The chemical problem on the bacterial pilus assembly protein CpaE is a surface of strands, loops and helical turns where greasy side chains sit among charged ones. A binder must bury the former and compensate any polar groups it strips of water. Here a 66-residue minibinder is changed step by step, and each design is compared with the parent, the best design so far. All structures and changes in binding are computed, not measured.

Target sequence: MLSVDLANQLHDAGLIWSPLAGDRFVVDRPGMTHDVFYLADMTVEVHEFVGGSVIGFNGVAEWALDSVALDDTVWLPREDQLRAVLGHDFVGLGKRGTEPDDVYAVVALVEGAPQTFTHRNAEEAYGLATLAVLAHRH

Starting binder: RRKIREIVERKLREFLKGIEELELIKEKENVFWYLVKYKGQEYLVIAKYDPETNSALFNFFIKAPR

The predicted pose of the binder on its target:
């Protein structure tokens, strides 16, 4: 899974989260960065008052992620989402080396030139590539 | 004392009978963020209180397993 440290760097580099069901995030608070939460495709909304009335409906979490909530969350993109962010700058994925020292290698165009980003975790390698690409986009 | 917070927490406990742990982690205006442990599962719960209807809207986000 993408490290929270790299997710924070991607956020600071301008990665935009358009929340979808199944997405992962952390709350941007001291002591909470170890707790990963999922955006549900179904939420229960309950309205109650003294006397027991309950109103529930299926809502996307967009109410909870309006301007106040989004400022306090950091998206943890999946490998496929990072590849989509790279878009036409994605060149390829491979493995380098031999067991037990082999790593994933993501190749991406950074300022039009291919660069290789390696990590034992493929998602982290994609994250490193995406960070480098975002640092040079406008 | 925190009357709106008490109302919101009461409504949450009425909806989720048997909450094991409940911790307020953020409060701004009428929006409250709770860490909730319920039936062994951990949630982030974001509540918005509507004073016109005296109601609370709860969104639940399940914590990922390790």

Design 1 substitutes I to Y at position 25, K to V at position 48 and N to S at position 59, on the binder's first, third and fourth strands. The starting binder has no reliable placement, so the old residues have no assignable contacts. Predicted classification: affinity-reducing. The variant is also unplaced, leaving no contacts to explain this.

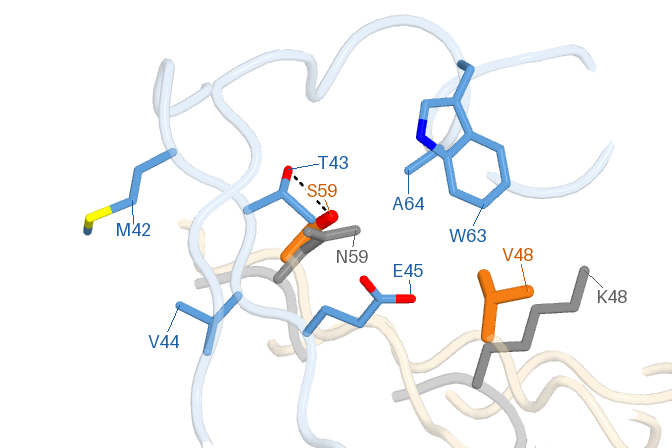
N to S at 59 and K to V at 48 with target M42, T43, V44, E45 and W63; old side chains are gray, new ones orange and target residues blue. These views use one predicted model apiece and draw its polar contacts as dashes; the discussion ignores those that don't recur across predictions.

Design 2 substitutes K to I at position 11 in the helix, with L to Q at position 35 and L to T at position 44 in the strands. None has a known partner. By the model's reckoning, it binds more weakly than the parent. Its placement stays uncertain, though replacing leucines with polar residues may remove useful greasy surface.

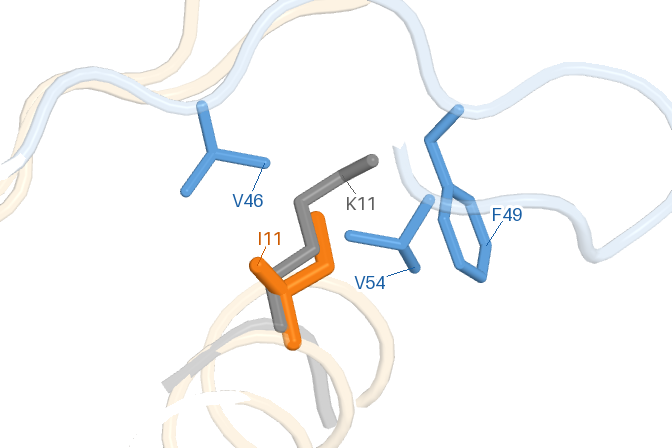
K to I at 11 with target V46, F49 and V54, the old binder overlaid on the new pose.

Design 3 substitutes E to K at position 14 in the helix, with L to V at position 57 and N to R at position 59 on the fourth strand, all without defined contacts. In silico, affinity is about on par with the parent. The added positive charge brings no settled binding mode, and the parent stays.

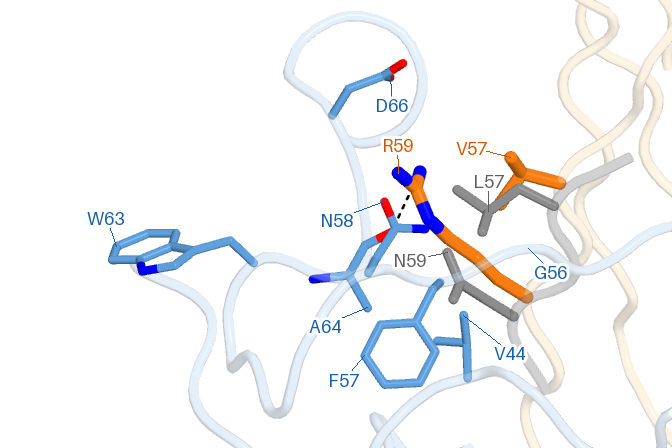
N to R at 59 and L to V at 57 with target V44, F57, N58, W63 and D66.

Design 4 substitutes only L to A at position 44, a third-strand residue with no established partner. Per the model, this probably impairs recognition. No interface resolves, but the leucine's bulk may serve either the fold or binding.

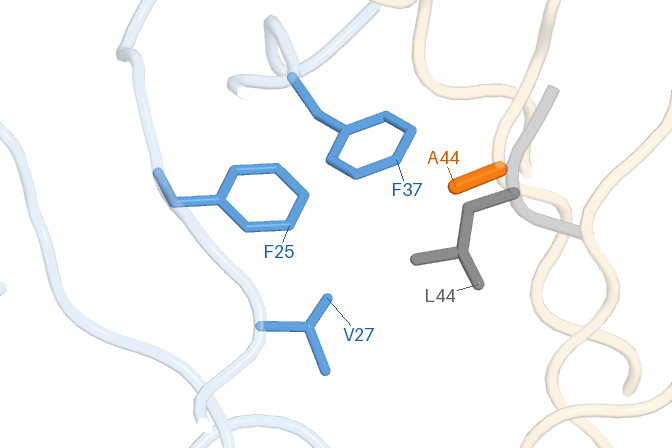
L to A at 44 with target F25, V27 and F37.

Design 5 substitutes F to W at position 60 on the fourth strand, again without known contacts. Predicted classification: roughly affinity-neutral. The larger ring does not settle the binder, and is not kept.

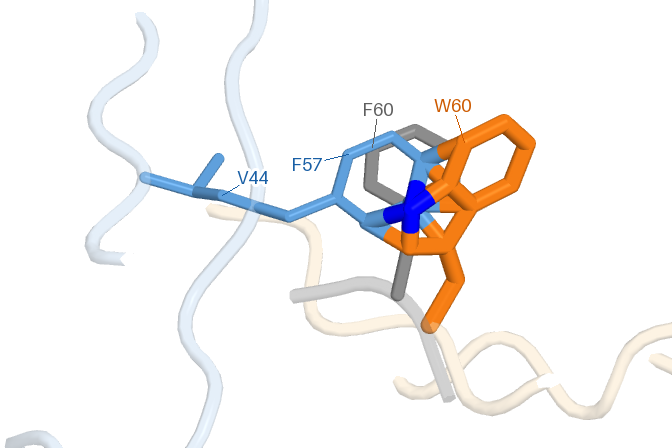
F to W at 60 with target V44 and F57.

Design 6 substitutes F to M at position 15 in the helix, with L to I at position 57 and I to P at position 62 on the fourth strand. The old residues have no dependable contacts. By the model's reckoning, it is a stronger binder, and it becomes the parent. An interface now resolves: binder M15 rests on target V44, and binder I57 on target E45. Binder P62 lies against target A40 and hydrogen-bonds, backbone to backbone, with target Y38. Proline may hold the strand end in a shape suited to pairing, though this design cannot apportion credit.

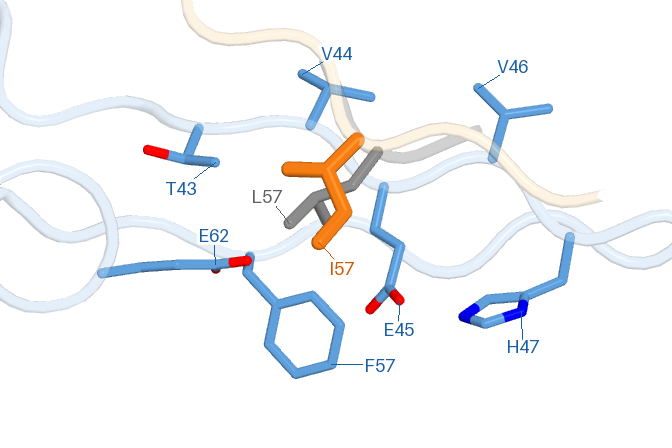
L to I at 57 with target T43, V44, E45, V46, H47 and F57.

Design 7 substitutes E to R at position 14, I to M at position 25 and K to R at position 63. Binder E14 has no lasting contact, while I25 touches target R29 and M32, with a backbone hydrogen bond to R29. Binder K63, in the tail loop, lies on target F37 and forms a salt bridge with D35. In silico, affinity declines. The placement becomes uncertain even though position 63 keeps its charge, and no single cause can be assigned.

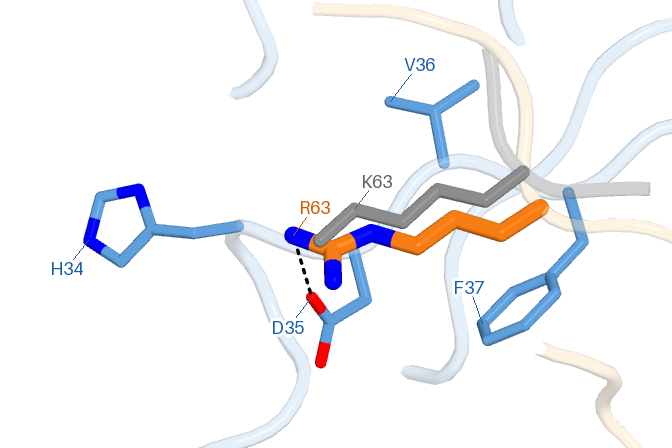
K to R at 63 with target H34, D35, V36 and F37.

Design 8 substitutes A to L at position 64 in the tail. The alanine touches target V36 and Y38 and shares a backbone hydrogen bond with V36. Per the model, this probably enhances recognition, and it becomes the parent. Leucine keeps those contacts and reaches target R24, so its extra length likely covers surface that alanine leaves open. Binder P62 also settles against target Y38, while binder L35 leaves target F37.

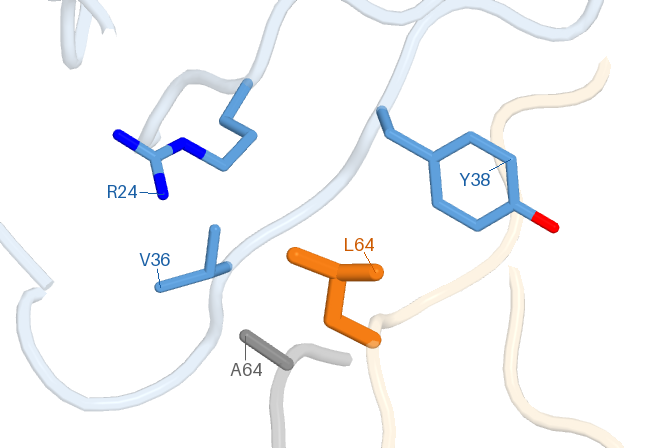
A to L at 64 with target R24, V36 and Y38.

Design 9 substitutes V to I at position 31, K to R at position 48 and F to L at position 58, strand residues with no persistent target contact. Predicted classification: roughly affinity-neutral, so the parent stays. Binder I31 grazes target V68, and binder R48 forms a salt bridge with target D66. Binder L58 touches target V46 and pairs its backbone with V44, while binder N54 and F60 pair with target E48 and M42. Why these additions bring no net gain is unclear.

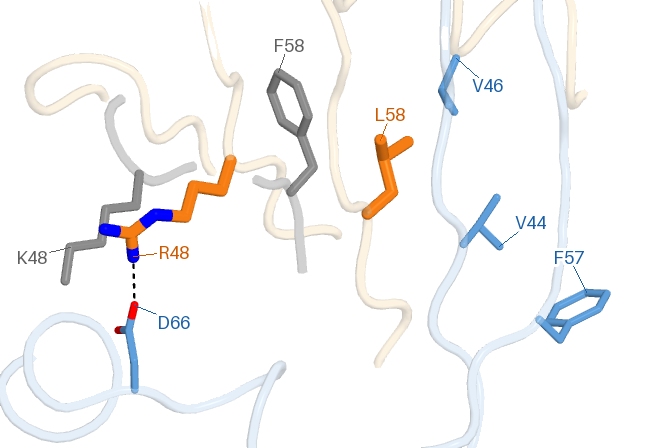
F to L at 58 and K to R at 48 with target V44, V46, F57 and D66.

Design 10 substitutes P to I at position 62, restoring the starting residue. The proline touches target Y38 and A40 and bonds to the Y38 backbone. By the model's reckoning, the variant binds far more weakly. Isoleucine keeps both interactions with Y38 but loses A40. This isolated change suggests that proline's compact ring and restricted backbone matter more than hydrophobicity alone.

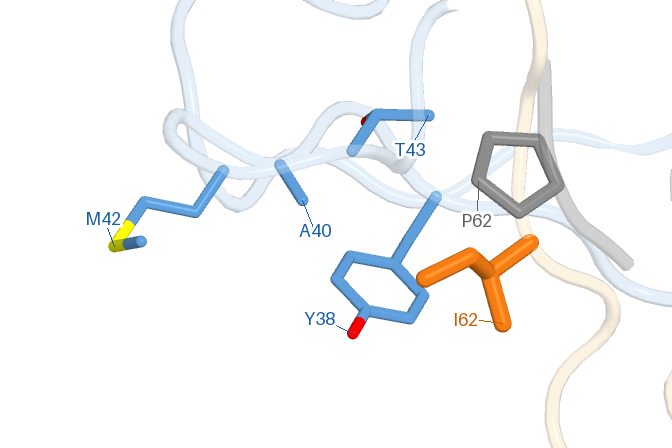
P to I at 62 with target Y38, A40, M42 and T43.

Design 11 substitutes M to H at position 15, L to M at position 35 and L to P at position 64. In the parent these respectively brush target V46, touch M32, and cover R24, V36 and Y38. In silico, affinity falls steeply. No dependable placement remains. Proline lacks an amide hydrogen and could disrupt backbone pairing with target V36, while histidine puts polarity beside a valine; either may contribute.

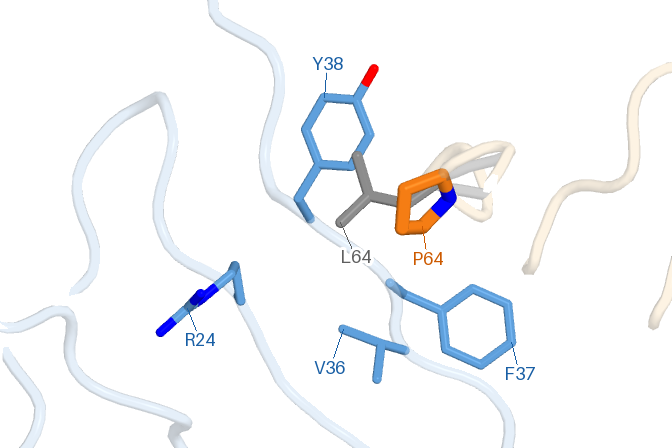
L to P at 64 with target R24, V36, F37 and Y38.

Design 12 substitutes K to Y at position 39, P to Y at position 62 and K to G at position 63. The loop lysines form salt bridges with target E48 and D35 respectively, and the proline sits on target Y38 and A40. Per the model, recognition is probably severely impaired. The interface no longer resolves, plausibly because the charge pairs go while the strand end becomes more flexible.

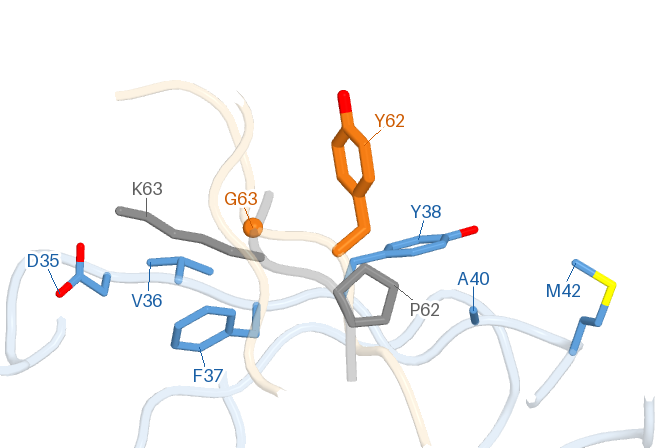
P to Y at 62 and K to G at 63 with target D35, V36, F37, Y38, A40 and M42.

Design 13 substitutes I to T at position 57, F to W at position 61 and L to A at position 64. Binder I57 touches target W63, F61 touches target F25 and L39, and L64 covers target R24, V36 and Y38. Predicted classification: strongly affinity-reducing. The threonine meets target E45, the alanine loses R24, and the tryptophan adds target A40, A64 and L65. Binder P62 loses its packing against target Y38 and A40. The bigger ring may displace it, but undoing the favorable leucine probably costs something too.

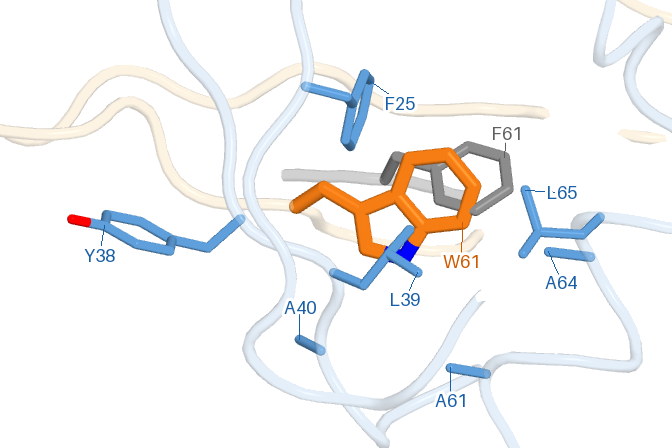
F to W at 61 with target F25, Y38, L39, A40, A61, A64 and L65.

Design 14 substitutes only F to L at position 61, the fourth-strand residue against target F25 and L39. By the model's reckoning, it is a much weaker binder. Leucine keeps both neighbors, but other contacts move. Binder L44 loses target V27, binder K26 switches its salt bridge from target D72 to D71, and binder W33 trades D72 for a hydrogen bond to target S67. The phenyl ring's size and flatness probably help seat the surrounding sheet.

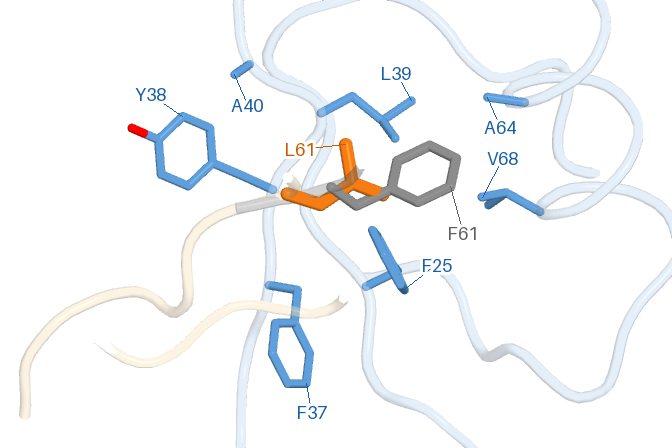
F to L at 61 with target F25, F37, Y38, L39, A40, A64 and V68.

Design 15 substitutes K to R at position 11, M to Q at position 15 and L to N at position 44. Binder K11 has no regular partner, M15 skims target V46, and L44 nestles against target F25, V27 and F37. In silico, affinity drops sharply. The binder cannot be placed reliably. Polar amides likely suit these greasy patches poorly, consistent with the predicted cost of alanine at position 44.

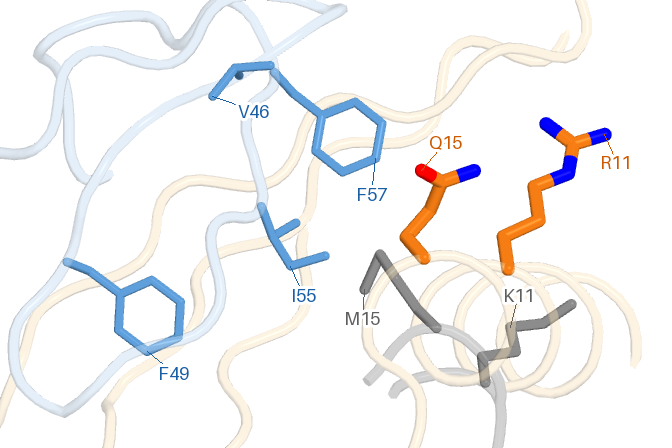
M to Q at 15 and K to R at 11 with target V46, F49, I55 and F57.

Design 16 substitutes K to F at position 11, F to L at position 58 and L to E at position 64. The first two have no persistent contacts, while binder L64 covers target R24, V36 and Y38. Per the model, recognition is probably greatly enhanced, and this becomes the parent. Binder F11 lies across target V46, E48 and V54, and binder L58 touches V46 and pairs with the target V44 backbone. Binder E64 gives up Y38 but keeps V36 and forms a salt bridge with R24. In the helix, E14 and M15 reach target V54, and R10 pairs with target E48. Anchoring both helix and tail may explain the gain. The leucine at 58 also appears in the neutral design 9, so it may need these companions or contribute little.

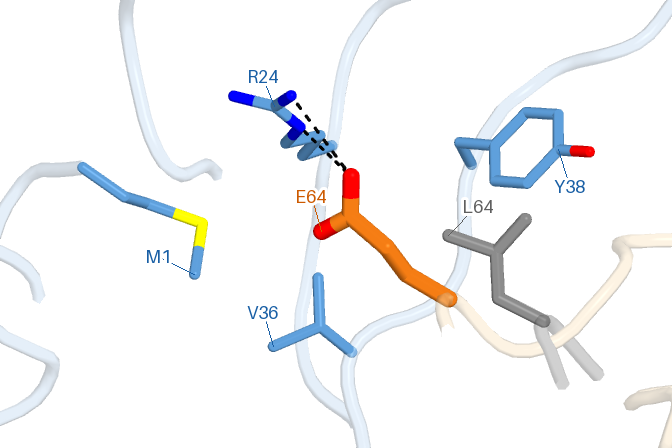
L to E at 64 with target M1, R24, V36 and Y38.

Design 17 substitutes E to K at position 21, K to R at position 48 and S to T at position 55. Of these strand residues, only S55 has a steady partner, target H47. Predicted classification: strongly affinity-reducing. The binder shifts: its T55 meets target S53 and I55, and its R48 pairs with target D66. Binder F11 loses target V46 and E48, and binder R10 loses its salt bridge. New contacts near target F49, G51 and S53 apparently fail to repay the displaced helix.

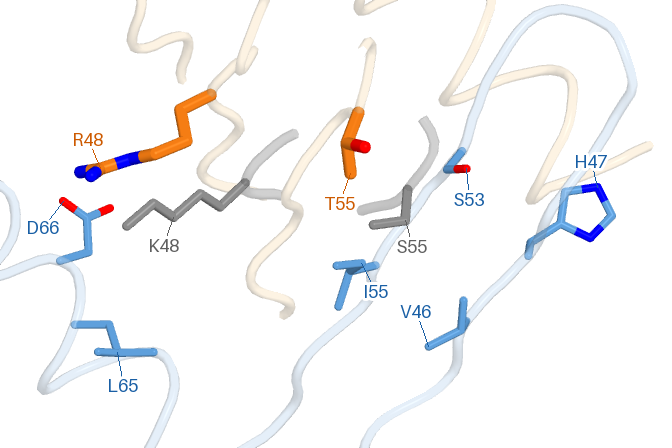
S to T at 55 and K to R at 48 with target V46, H47, S53, I55, L65 and D66.

The best overall is design 16, predicted to bind far better than the start, with a confidently modelled interface. It carries F11, M15, I57, L58, P62 and E64.

Final binder: RRKIREIVERFLREMLKGIEELELIKEKENVFWYLVKYKGQEYLVIAKYDPETNSAILNFFPKEPR

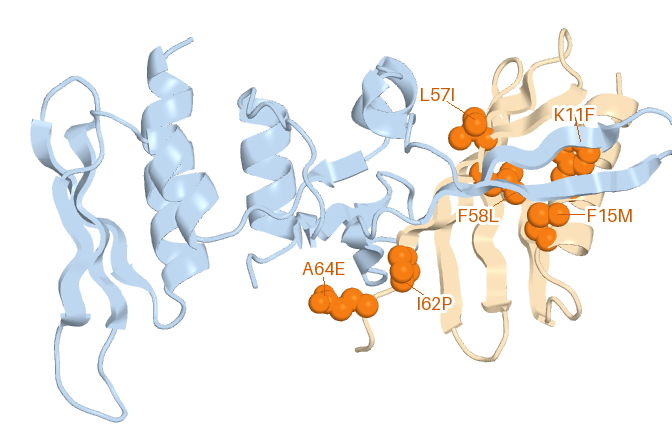
The final complex, target pale blue and binder pale orange, with side chains that differ from the start as orange spheres.

The predictions favor a binder whose fourth strand and tail pair with the target's backbone, through positions 54, 56, 58, 60, 62 and 64 against target E48, V46, V44, M42, Y38 and V36. Single substitutions give the firmest evidence: proline at 62, phenylalanine at 61, leucine at 44, and a side chain at 64 long enough to reach target R24.

With less certainty, they favor nonpolar helix residues at 11 and 15 over target V46 and V54, and binder I25, W33 and L35 covering the patch around target V27 and M32. Complementary charges line the modelled edges: binder R10 with target E48, K26 with D72, K63 and R66 with D35, and E64 with R24.

The predictions disfavor small or polar residues at 44, polar ones at 15, replacing the proline at 62, resizing the ring at 61 and proline at 64, although several of these appear only in combination. Extra contacts are not expected to help when they displace the existing anchors.